Side-chain replacements in a nanobody against a Dabb family protein

The starting design is a 123-residue nanobody modelled against a Dabb family protein from Actinomycetota. All structures and binding outcomes here are computed, not measured.

Target sequence: MLNHVVLLSFKESTTEEVIADITTSLTALAPKIPTVRNFSVNADLGLAEGNSQMIIMAEFDDLAGYELYRDHPAHQLVIKEKIMAELSHRAAVQYSS

Starting nanobody: QVQLQESGGGLVQAGGSLRLSCTTSGFTSSIYAVSWFRQAPGEEREFVGAIDLSSGSTDYADSVKGRFTISRDNAKNTFYLQMNSLKTEDTAVYYCAASSENFYFLPEVNDYWGQGTQVTVSS

Backbone model:
């Protein structure tokens, strides 16, 4: 099982409404991408300054499944249309389980 | 080993044109995109544009859209940044970079970097 975890941080100008829209758009990817297992997108609770603002968690059976998600047109469209203008930082990790 | 090397920088008058080259080697199938960034003195690296290696699709920062064009020559393993209608604001060190991820517009997502080439636009 390949696990993929991403933390996103947005520009100061990015509103909570925009972040919620991004969360909704990313969540809607799971039914469109057949290789995705156990997909979730959640906003940070704001308990500490400096926290990232959004977490994405996904599982895949193997590397090929992850690559299909990464390259999927629906995923690329969300990134280009909704995330690119808003995003300030990204951190990511993949691990086996 | 993945390597990138920029060339073609120099001094150009405002309104002029310049073409930068990014010669690449050692790319694996995991490389998703080649991107151009620029950095003026005292500034952070700024996204300029990118080309998706699977689709050939290009993206550009709003500040260069319509003036800059990215192209690729697969036979030469080279990517080009054609810069037209140059402005003094375009003065910077230009970098090419490669990423295995579709968030290529963020500097920290790019795994491999060239050394940079200076572009100076004089008025």
């Amino acid at each position: 099982m390949l696990n993929h975890v991403v933390l996103l941080s947005f520009k100061e100008s990015t509103t909570e409404e925009v972040i919620a829209d991004i969360t909704t758009s990313l969540t809607a990817l799971a039914p469109k991408i057949p290789t995705v297992r156990n997909f979730s997108v959640n906003a940070d609770l704001g308990l500490a300054e400096g926290n990232s603002q959004m977490i994405i968690m996904a599982e895949f059976d193997d590397l090929a499944g992850y690559e299909l998600y990464r390259d999927h047109p629906a995923h690329q469209l969300v990134i280009k249309e909704k995330i690119m203008a808003e995003l300030s930082h990204r951190a990511a990790v993949q691990y086996s389980s | 080993q993945v390597q990138l090397q920029e060339s073609g920088g120099g001094l150009v008058q405002a309104g002029g044109s310049l073409r930068l080259s990014c010669t690449t080697s050692g790319f694996t199938s995991s490389i998703y995109a080649v991107s151009w960034f620029r950095q003026a003195p005292g500034e952070e690296r700024e996204f300029v544009g990118a080309i998706d290696l699977s689709s050939g699709s290009t993206d550009y920062a709003d500040s260069v859209k319509g003036r800059f064009t990215i192209s690729r020559d697969n036979a030469k393993n080279t990517f080009y940044l054609q810069m037209n209608s140059l402005k003094t604001e375009d003065t910077a060190v230009y970098y090419c970079a490669a990423s295995s991820e579709n968030f290529y517009f963020l500097p920290e997502v790019n795994d491999y970097w060239g050394q940079g080439t200076q572009v100076t636009v004089s008025s």

Numbering is sequential along each chain, and residues are the nanobody's unless marked as the target's. In CDR3, Phe103, Phe105 and Leu106 together cover target Ile79, Met84, Leu87, His89 and Arg90. Glu101 and Glu108 make polar contacts with target Arg90, and Asn102 hydrogen-bonds to the backbone of target Arg70. Elsewhere, Tyr32 hydrogen-bonds to target Gln76, Phe47 rests on target Met84, and Asp59 forms a salt bridge with target Lys80.

Each candidate is built on and compared with the incumbent, the best design so far.

Problem: Might the Tyr32→Lys candidate be expected to bind the target more poorly?

Solution: No; it is predicted to bind better and becomes the incumbent. This CDR1 position trades its hydrogen bond to target Gln76 for a salt bridge with target Asp71, while Asn102 takes over the vacated partner. These gains plausibly outweigh repulsion from nearby target Arg70.

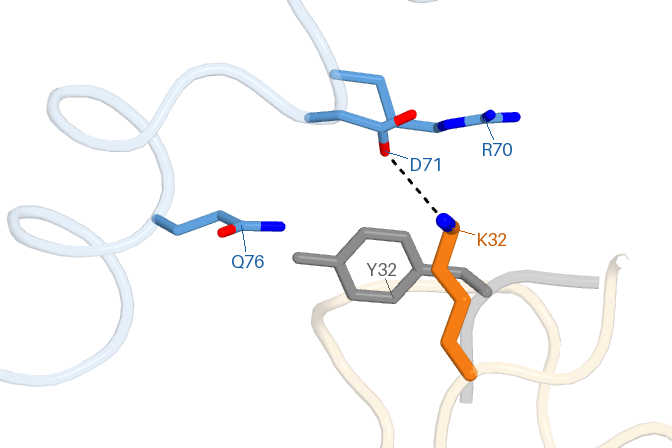
Tyr32→Lys, with the old side chain gray, the new one orange, and target Arg70, Asp71 and Gln76 blue. Only one of the repeated predictions is pictured each time, with dashes for its possible hydrogen bonds; some don't hold up in repeat predictions, and the text doesn't count them.

Problem: Would Glu101→Gln + Glu108→His help or hurt the interaction?

Solution: Neither, really, in the prediction, so the incumbent stays. Position 101 has little contact either way. His108 rests against target His89 instead of hydrogen-bonding to it, and bonds to the backbone of target Arg90. That may offset losing the Lys32 salt bridge and some Asn102 contacts.

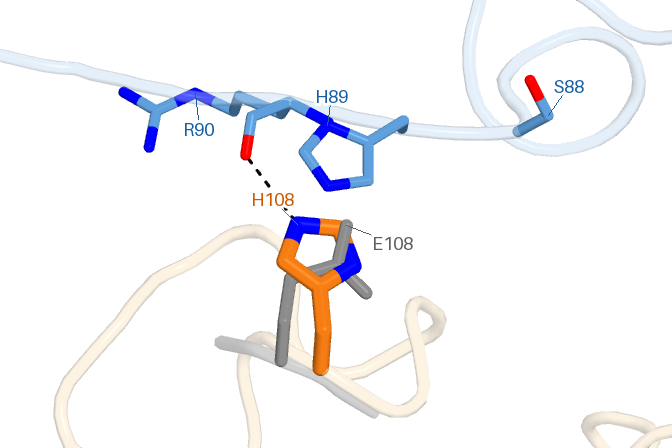
Glu108→His beside target Ser88, His89 and Arg90.

Problem: Would you expect Glu108→Phe to destabilise the complex?

Solution: Yes, severe destabilisation is predicted. Phenylalanine cannot keep glutamate's hydrogen bond to target His89, suggesting that this strand needs a polar partner, but no reliable pose emerges to confirm it.

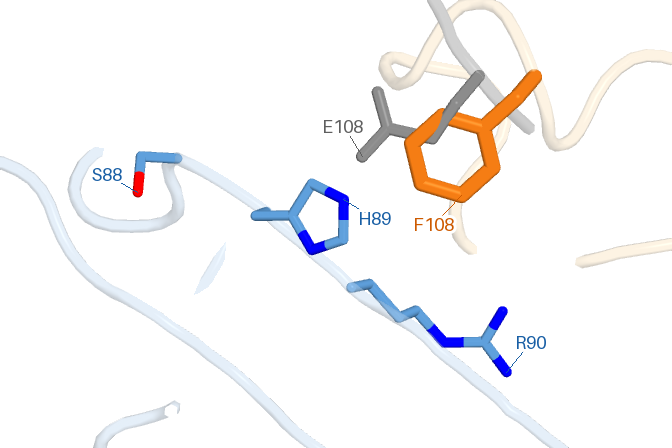
Glu108→Phe with target Ser88, His89 and Arg90.

Problem: If I introduce Glu101→Gln + Phe103→Leu, does binding go down?

Solution: Yes, predicted binding drops sharply. Glu101 only skims the target, whereas Phe103 lies against target Ile79, Leu87 and Arg90. The candidate cannot be placed reliably, and neither replacement can be blamed alone.

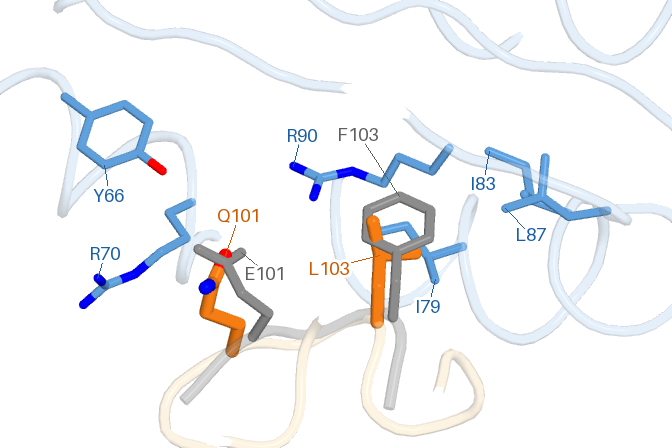
Glu101→Gln + Phe103→Leu near target Arg70, Ile79, Leu87 and Arg90.

Problem: Might Asn102→Thr be expected to weaken binding?

Solution: Yes, poorer binding is expected. Threonine still meets target Ile79 but loses the hydrogen bonds to target Arg70 and Gln76, perhaps because its short, branched side chain cannot reach them. Leu106 also leaves target His89.

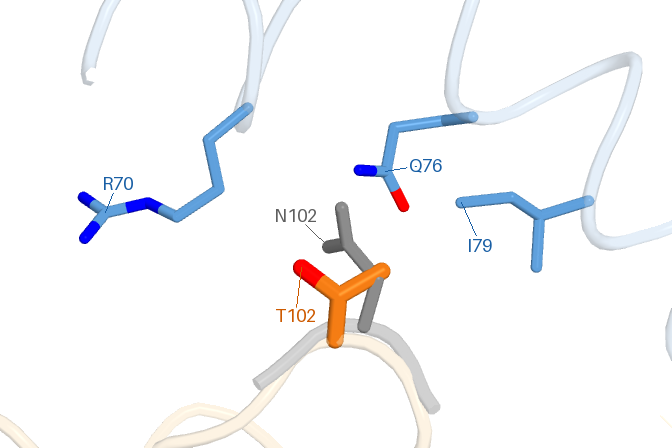
Asn102→Thr beside target Arg70, Gln76 and Ile79.

Problem: Would Phe105→Leu help or hurt?

Solution: It is predicted to hurt greatly. Phe105 covers the hydrophobic patch of target Ile79, Met84 and Leu87, and with leucine no dependable arrangement is found. Hydrophobicity alone seems insufficient without the broad, flat ring.

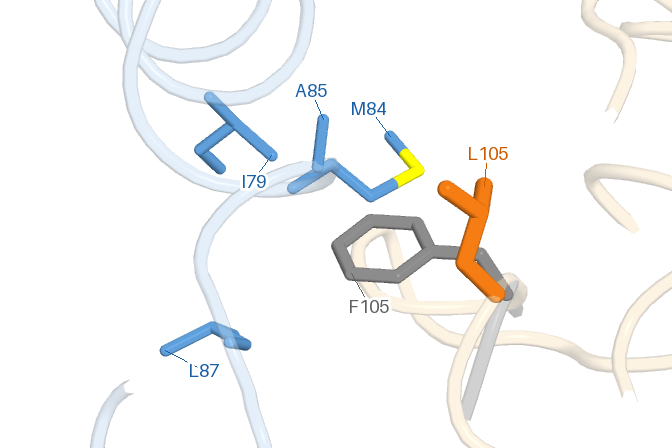
Phe105→Leu with target Ile79, Met84, Ala85 and Leu87.

Problem: Would you expect Phe105→Gly to destabilise the complex?

Solution: Yes, the modelled complex is far less stable. Its geometry is uncertain, but glycine offers the same hydrophobic patch no side chain and may also loosen CDR3.

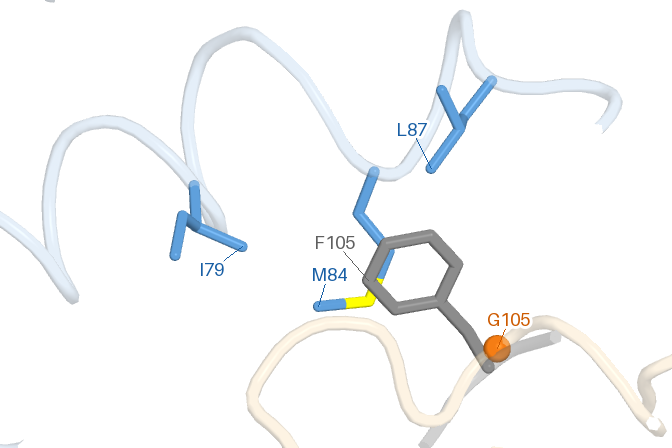
Phe105→Gly with target Ile79, Met84 and Leu87.

Problem: If I introduce Phe103→Tyr + Phe105→Arg, does binding go down?

Solution: Yes, computed binding falls steeply. Tyr103 keeps the old ring's partners, but Arg105 retains only target Met84, which Tyr104 now also meets. Asp59 loses target Lys80. A charge on the hydrophobic patch is a plausible cause, though the replacements are not separated.

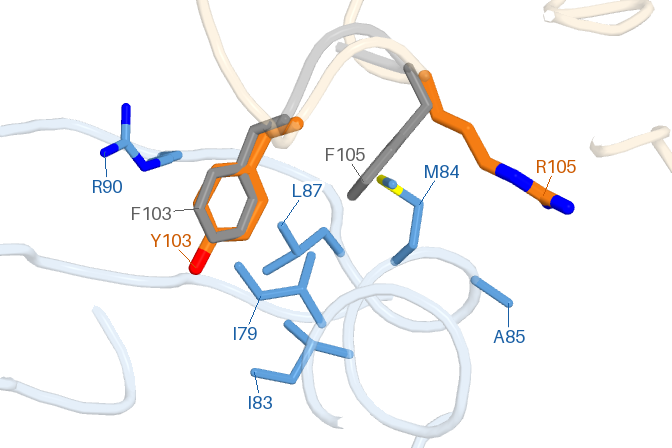
Phe103→Tyr + Phe105→Arg near target Ile79, Met84, Leu87 and Arg90.

Problem: Might the Ser57→Asp candidate bind more poorly?

Solution: No; similar binding is expected, and serine stays. Either residue at this CDR2 position only brushes target Lys80, so the added negative charge yields no salt bridge.

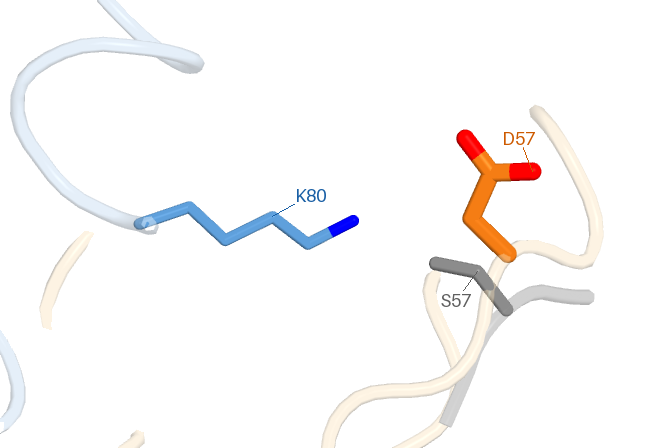
Ser57→Asp beside target Lys80.

Problem: Would Phe105→Gln help or hurt the interaction?

Solution: Hurt, and badly, by prediction. No trustworthy pose results. A flexible, polar amide is presumably a poor substitute for a ring spanning target Ile79, Met84 and Leu87.

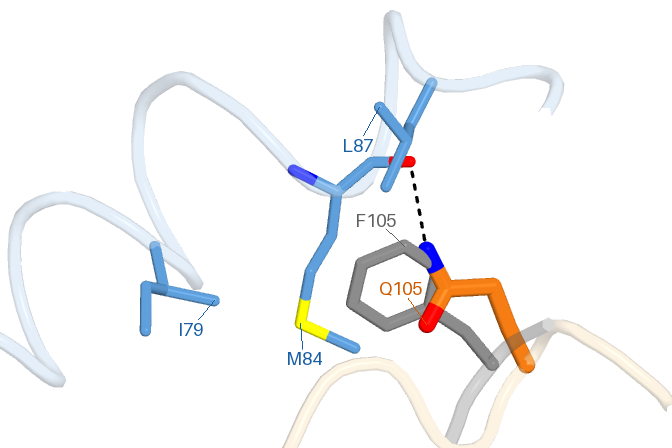
Phe105→Gln with target Ile79, Met84 and Leu87.

Problem: Would you expect Lys32→Gln + Glu101→Val to destabilise the complex?

Solution: Yes, a large loss of stability is predicted. Neutral Gln32 gives up the salt bridge to target Asp71 with little packing in return, while Val101 only grazes target Arg90. Removing either charge could contribute.

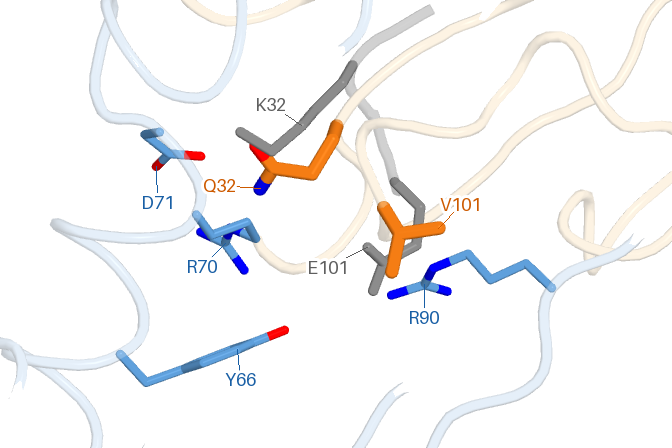
Lys32→Gln + Glu101→Val near target Tyr66, Arg70, Asp71 and Arg90.

Problem: If I introduce Lys32→Phe + Phe103→Leu, does binding go down?

Solution: No, predicted binding holds steady, and the incumbent stays. Phe32 exchanges the salt bridge for packing against target Arg70, Asp71 and Gln76, while Leu103 keeps phenylalanine's partners. Ser100 and Glu101 gain contacts as Asn102 loses its bond to target Gln76. Leu103 is thus tolerated here, unlike in its pairing with Gln101.

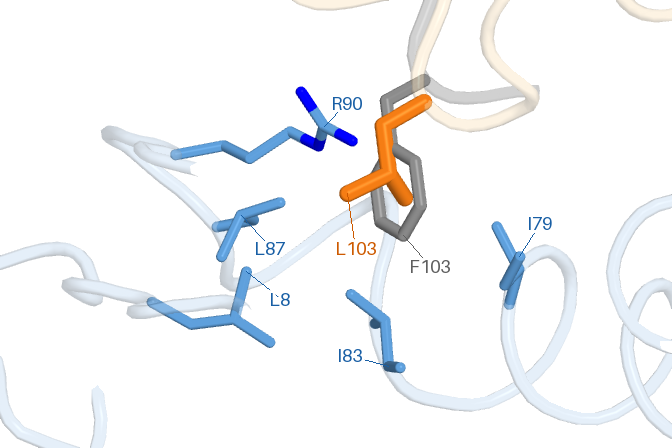
Phe103→Leu among target Leu8, Ile79, Ile83, Leu87 and Arg90.

Problem: Might Asn102→Tyr + Phe103→Tyr be expected to weaken binding?

Solution: No; better binding is predicted, and both enter the incumbent. Tyr102 swaps asparagine's hydrogen bonds and contact with target Ile79 for packing across target Arg70, Asp71 and Gln76. Tyr103 still meets target Ile79, Leu87 and Arg90. Broader coverage of the helical surface may explain the gain, though either replacement could contribute.

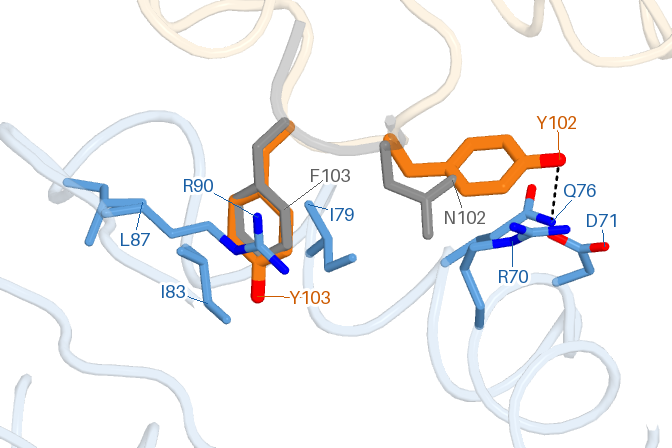
Asn102→Tyr + Phe103→Tyr near target Arg70, Asp71, Gln76, Ile79, Leu87 and Arg90.

Problem: Would Phe105→Gln help or hurt alongside these tyrosines?

Solution: It is again predicted to hurt greatly. Gln105 touches target Met84 and hydrogen-bonds to its backbone but abandons target Ile79 and Leu87. Although Tyr104 gains target Met84, Asp59 loses target Lys80 and Tyr102 loses target Asp71. The hydrogen bond apparently cannot repay the lost packing.

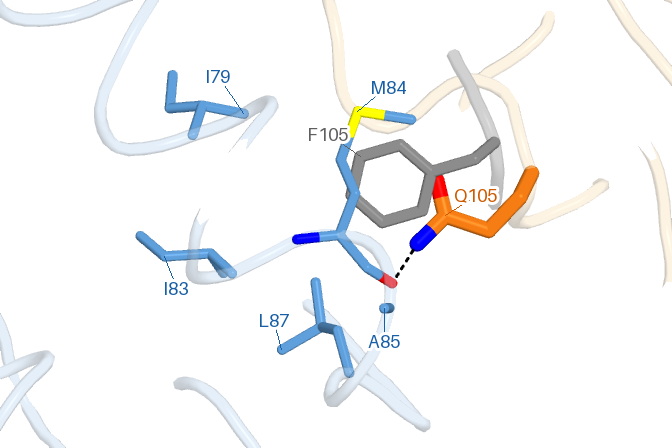
Phe105→Gln among target Ile79, Ile83, Met84, Ala85 and Leu87.

Problem: Would you expect Asp52→Val + Glu101→Asp to destabilise the complex?

Solution: No, strong stabilisation is predicted, making this the incumbent. The shorter Asp101 keeps the salt bridge to target Arg90 and adds packing against target Arg70. Position 52, in CDR2, scarcely reaches target Gln76 before or after, but the Thr58 backbone now hydrogen-bonds to target Lys80, and Tyr104 meets target Met84. Both loops may sit better, though the credit cannot be divided.

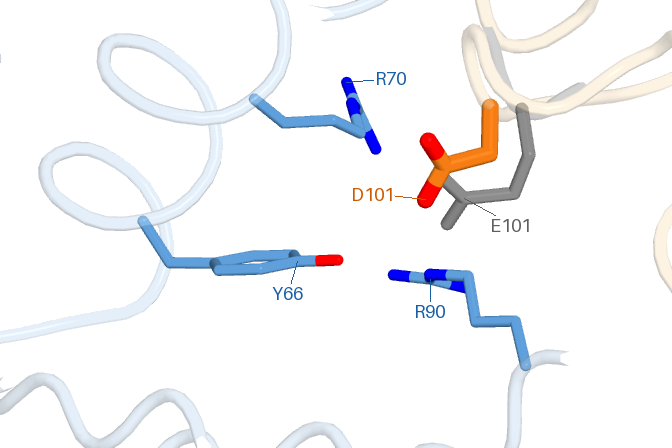
Glu101→Asp beside target Tyr66, Arg70 and Arg90.

Problem: If I introduce Leu106→Val + Val109→Tyr, does binding go down?

Solution: Yes, modelled binding drops a long way. Leu106 spans target Leu87, His89 and Arg90, whereas the shorter valine hardly reaches the first. Tyr109 gains packing and a hydrogen bond with target Arg90, but Glu108 loses its bond there and Asp101 leaves target Arg70. The losses seem to dominate.

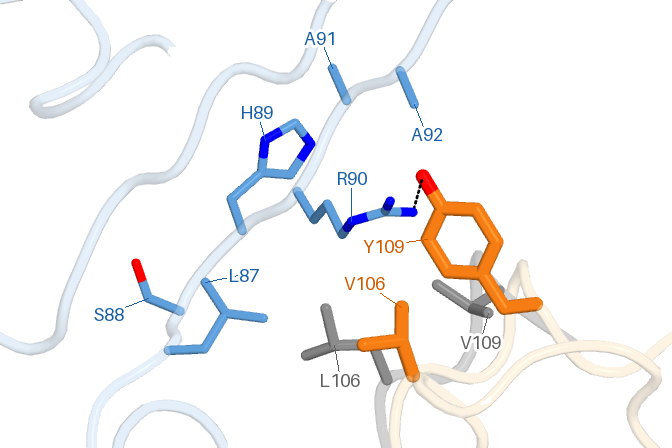
Leu106→Val + Val109→Tyr near target Leu87, His89 and Arg90.

Problem: Might the Tyr102→Phe candidate bind more poorly?

Solution: No; binding is expected to be similar, and tyrosine stays. Both rings lie against target Arg70, Asp71 and Gln76, suggesting that the hydroxyl adds little.

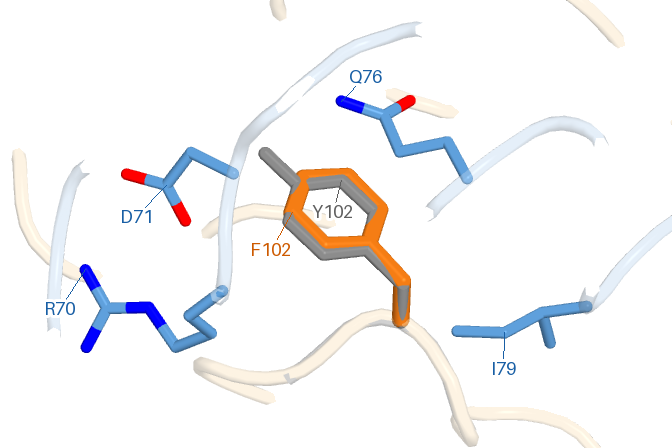
Tyr102→Phe with target Arg70, Asp71, Gln76 and Ile79.

Problem: Would Val52→Tyr + Ser100→Tyr help or hurt?

Solution: Hurt, by a wide predicted margin. Tyr52 still only skims target Gln76, and Tyr100 finds no lasting partner where serine brushed target Arg70. Thr58, Asp101 and Glu108 all lose contacts, so the added bulk may displace the loops.

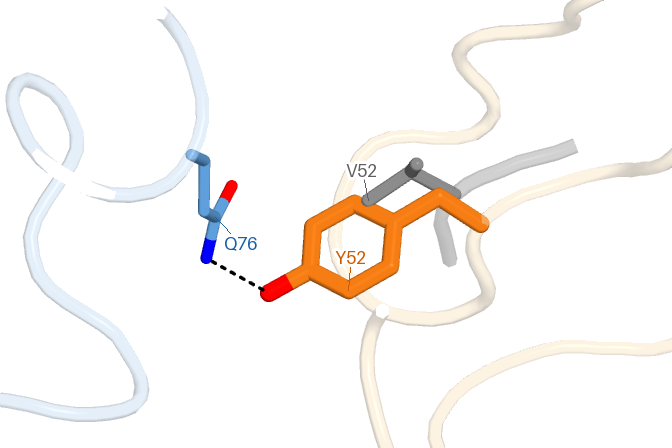
Val52→Tyr beside target Gln76.

The best design overall carries Tyr32→Lys + Asp52→Val + Glu101→Asp + Asn102→Tyr + Phe103→Tyr. It is predicted to bind far better than the start, with a confidently modelled interface.

Final nanobody: QVQLQESGGGLVQAGGSLRLSCTTSGFTSSIKAVSWFRQAPGEEREFVGAIVLSSGSTDYADSVKGRFTISRDNAKNTFYLQMNSLKTEDTAVYYCAASSDYYYFLPEVNDYWGQGTQVTVSS

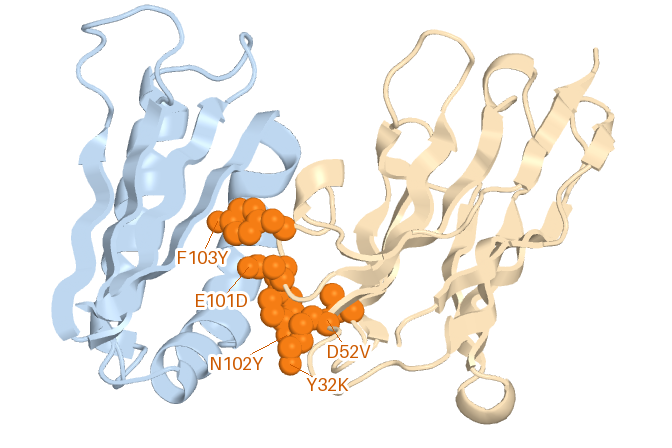
The whole final complex, with the target pale blue, the nanobody pale orange, and side chains that differ from the start as orange spheres.

Against this target, the predictions favor a hydrophobic CDR3 core: Phe105 over target Ile79, Met84 and Leu87, with Leu106 reaching along the adjoining strand. They favor an aromatic ring at 102 and a bulky side chain at 103, where leucine's acceptability depends on context.

Around that core, they favor complementary polar groups: Lys32 for target Asp71, Asp59 for target Lys80, Asp101 (tested together with Val52) for target Arg90, and a hydrogen-bonding residue at 108. They argue against replacing Phe105, putting threonine at 102 or phenylalanine at 108, neutralising 32 and 101 together, shortening 106 while enlarging 109, and placing tyrosines at both 52 and 100.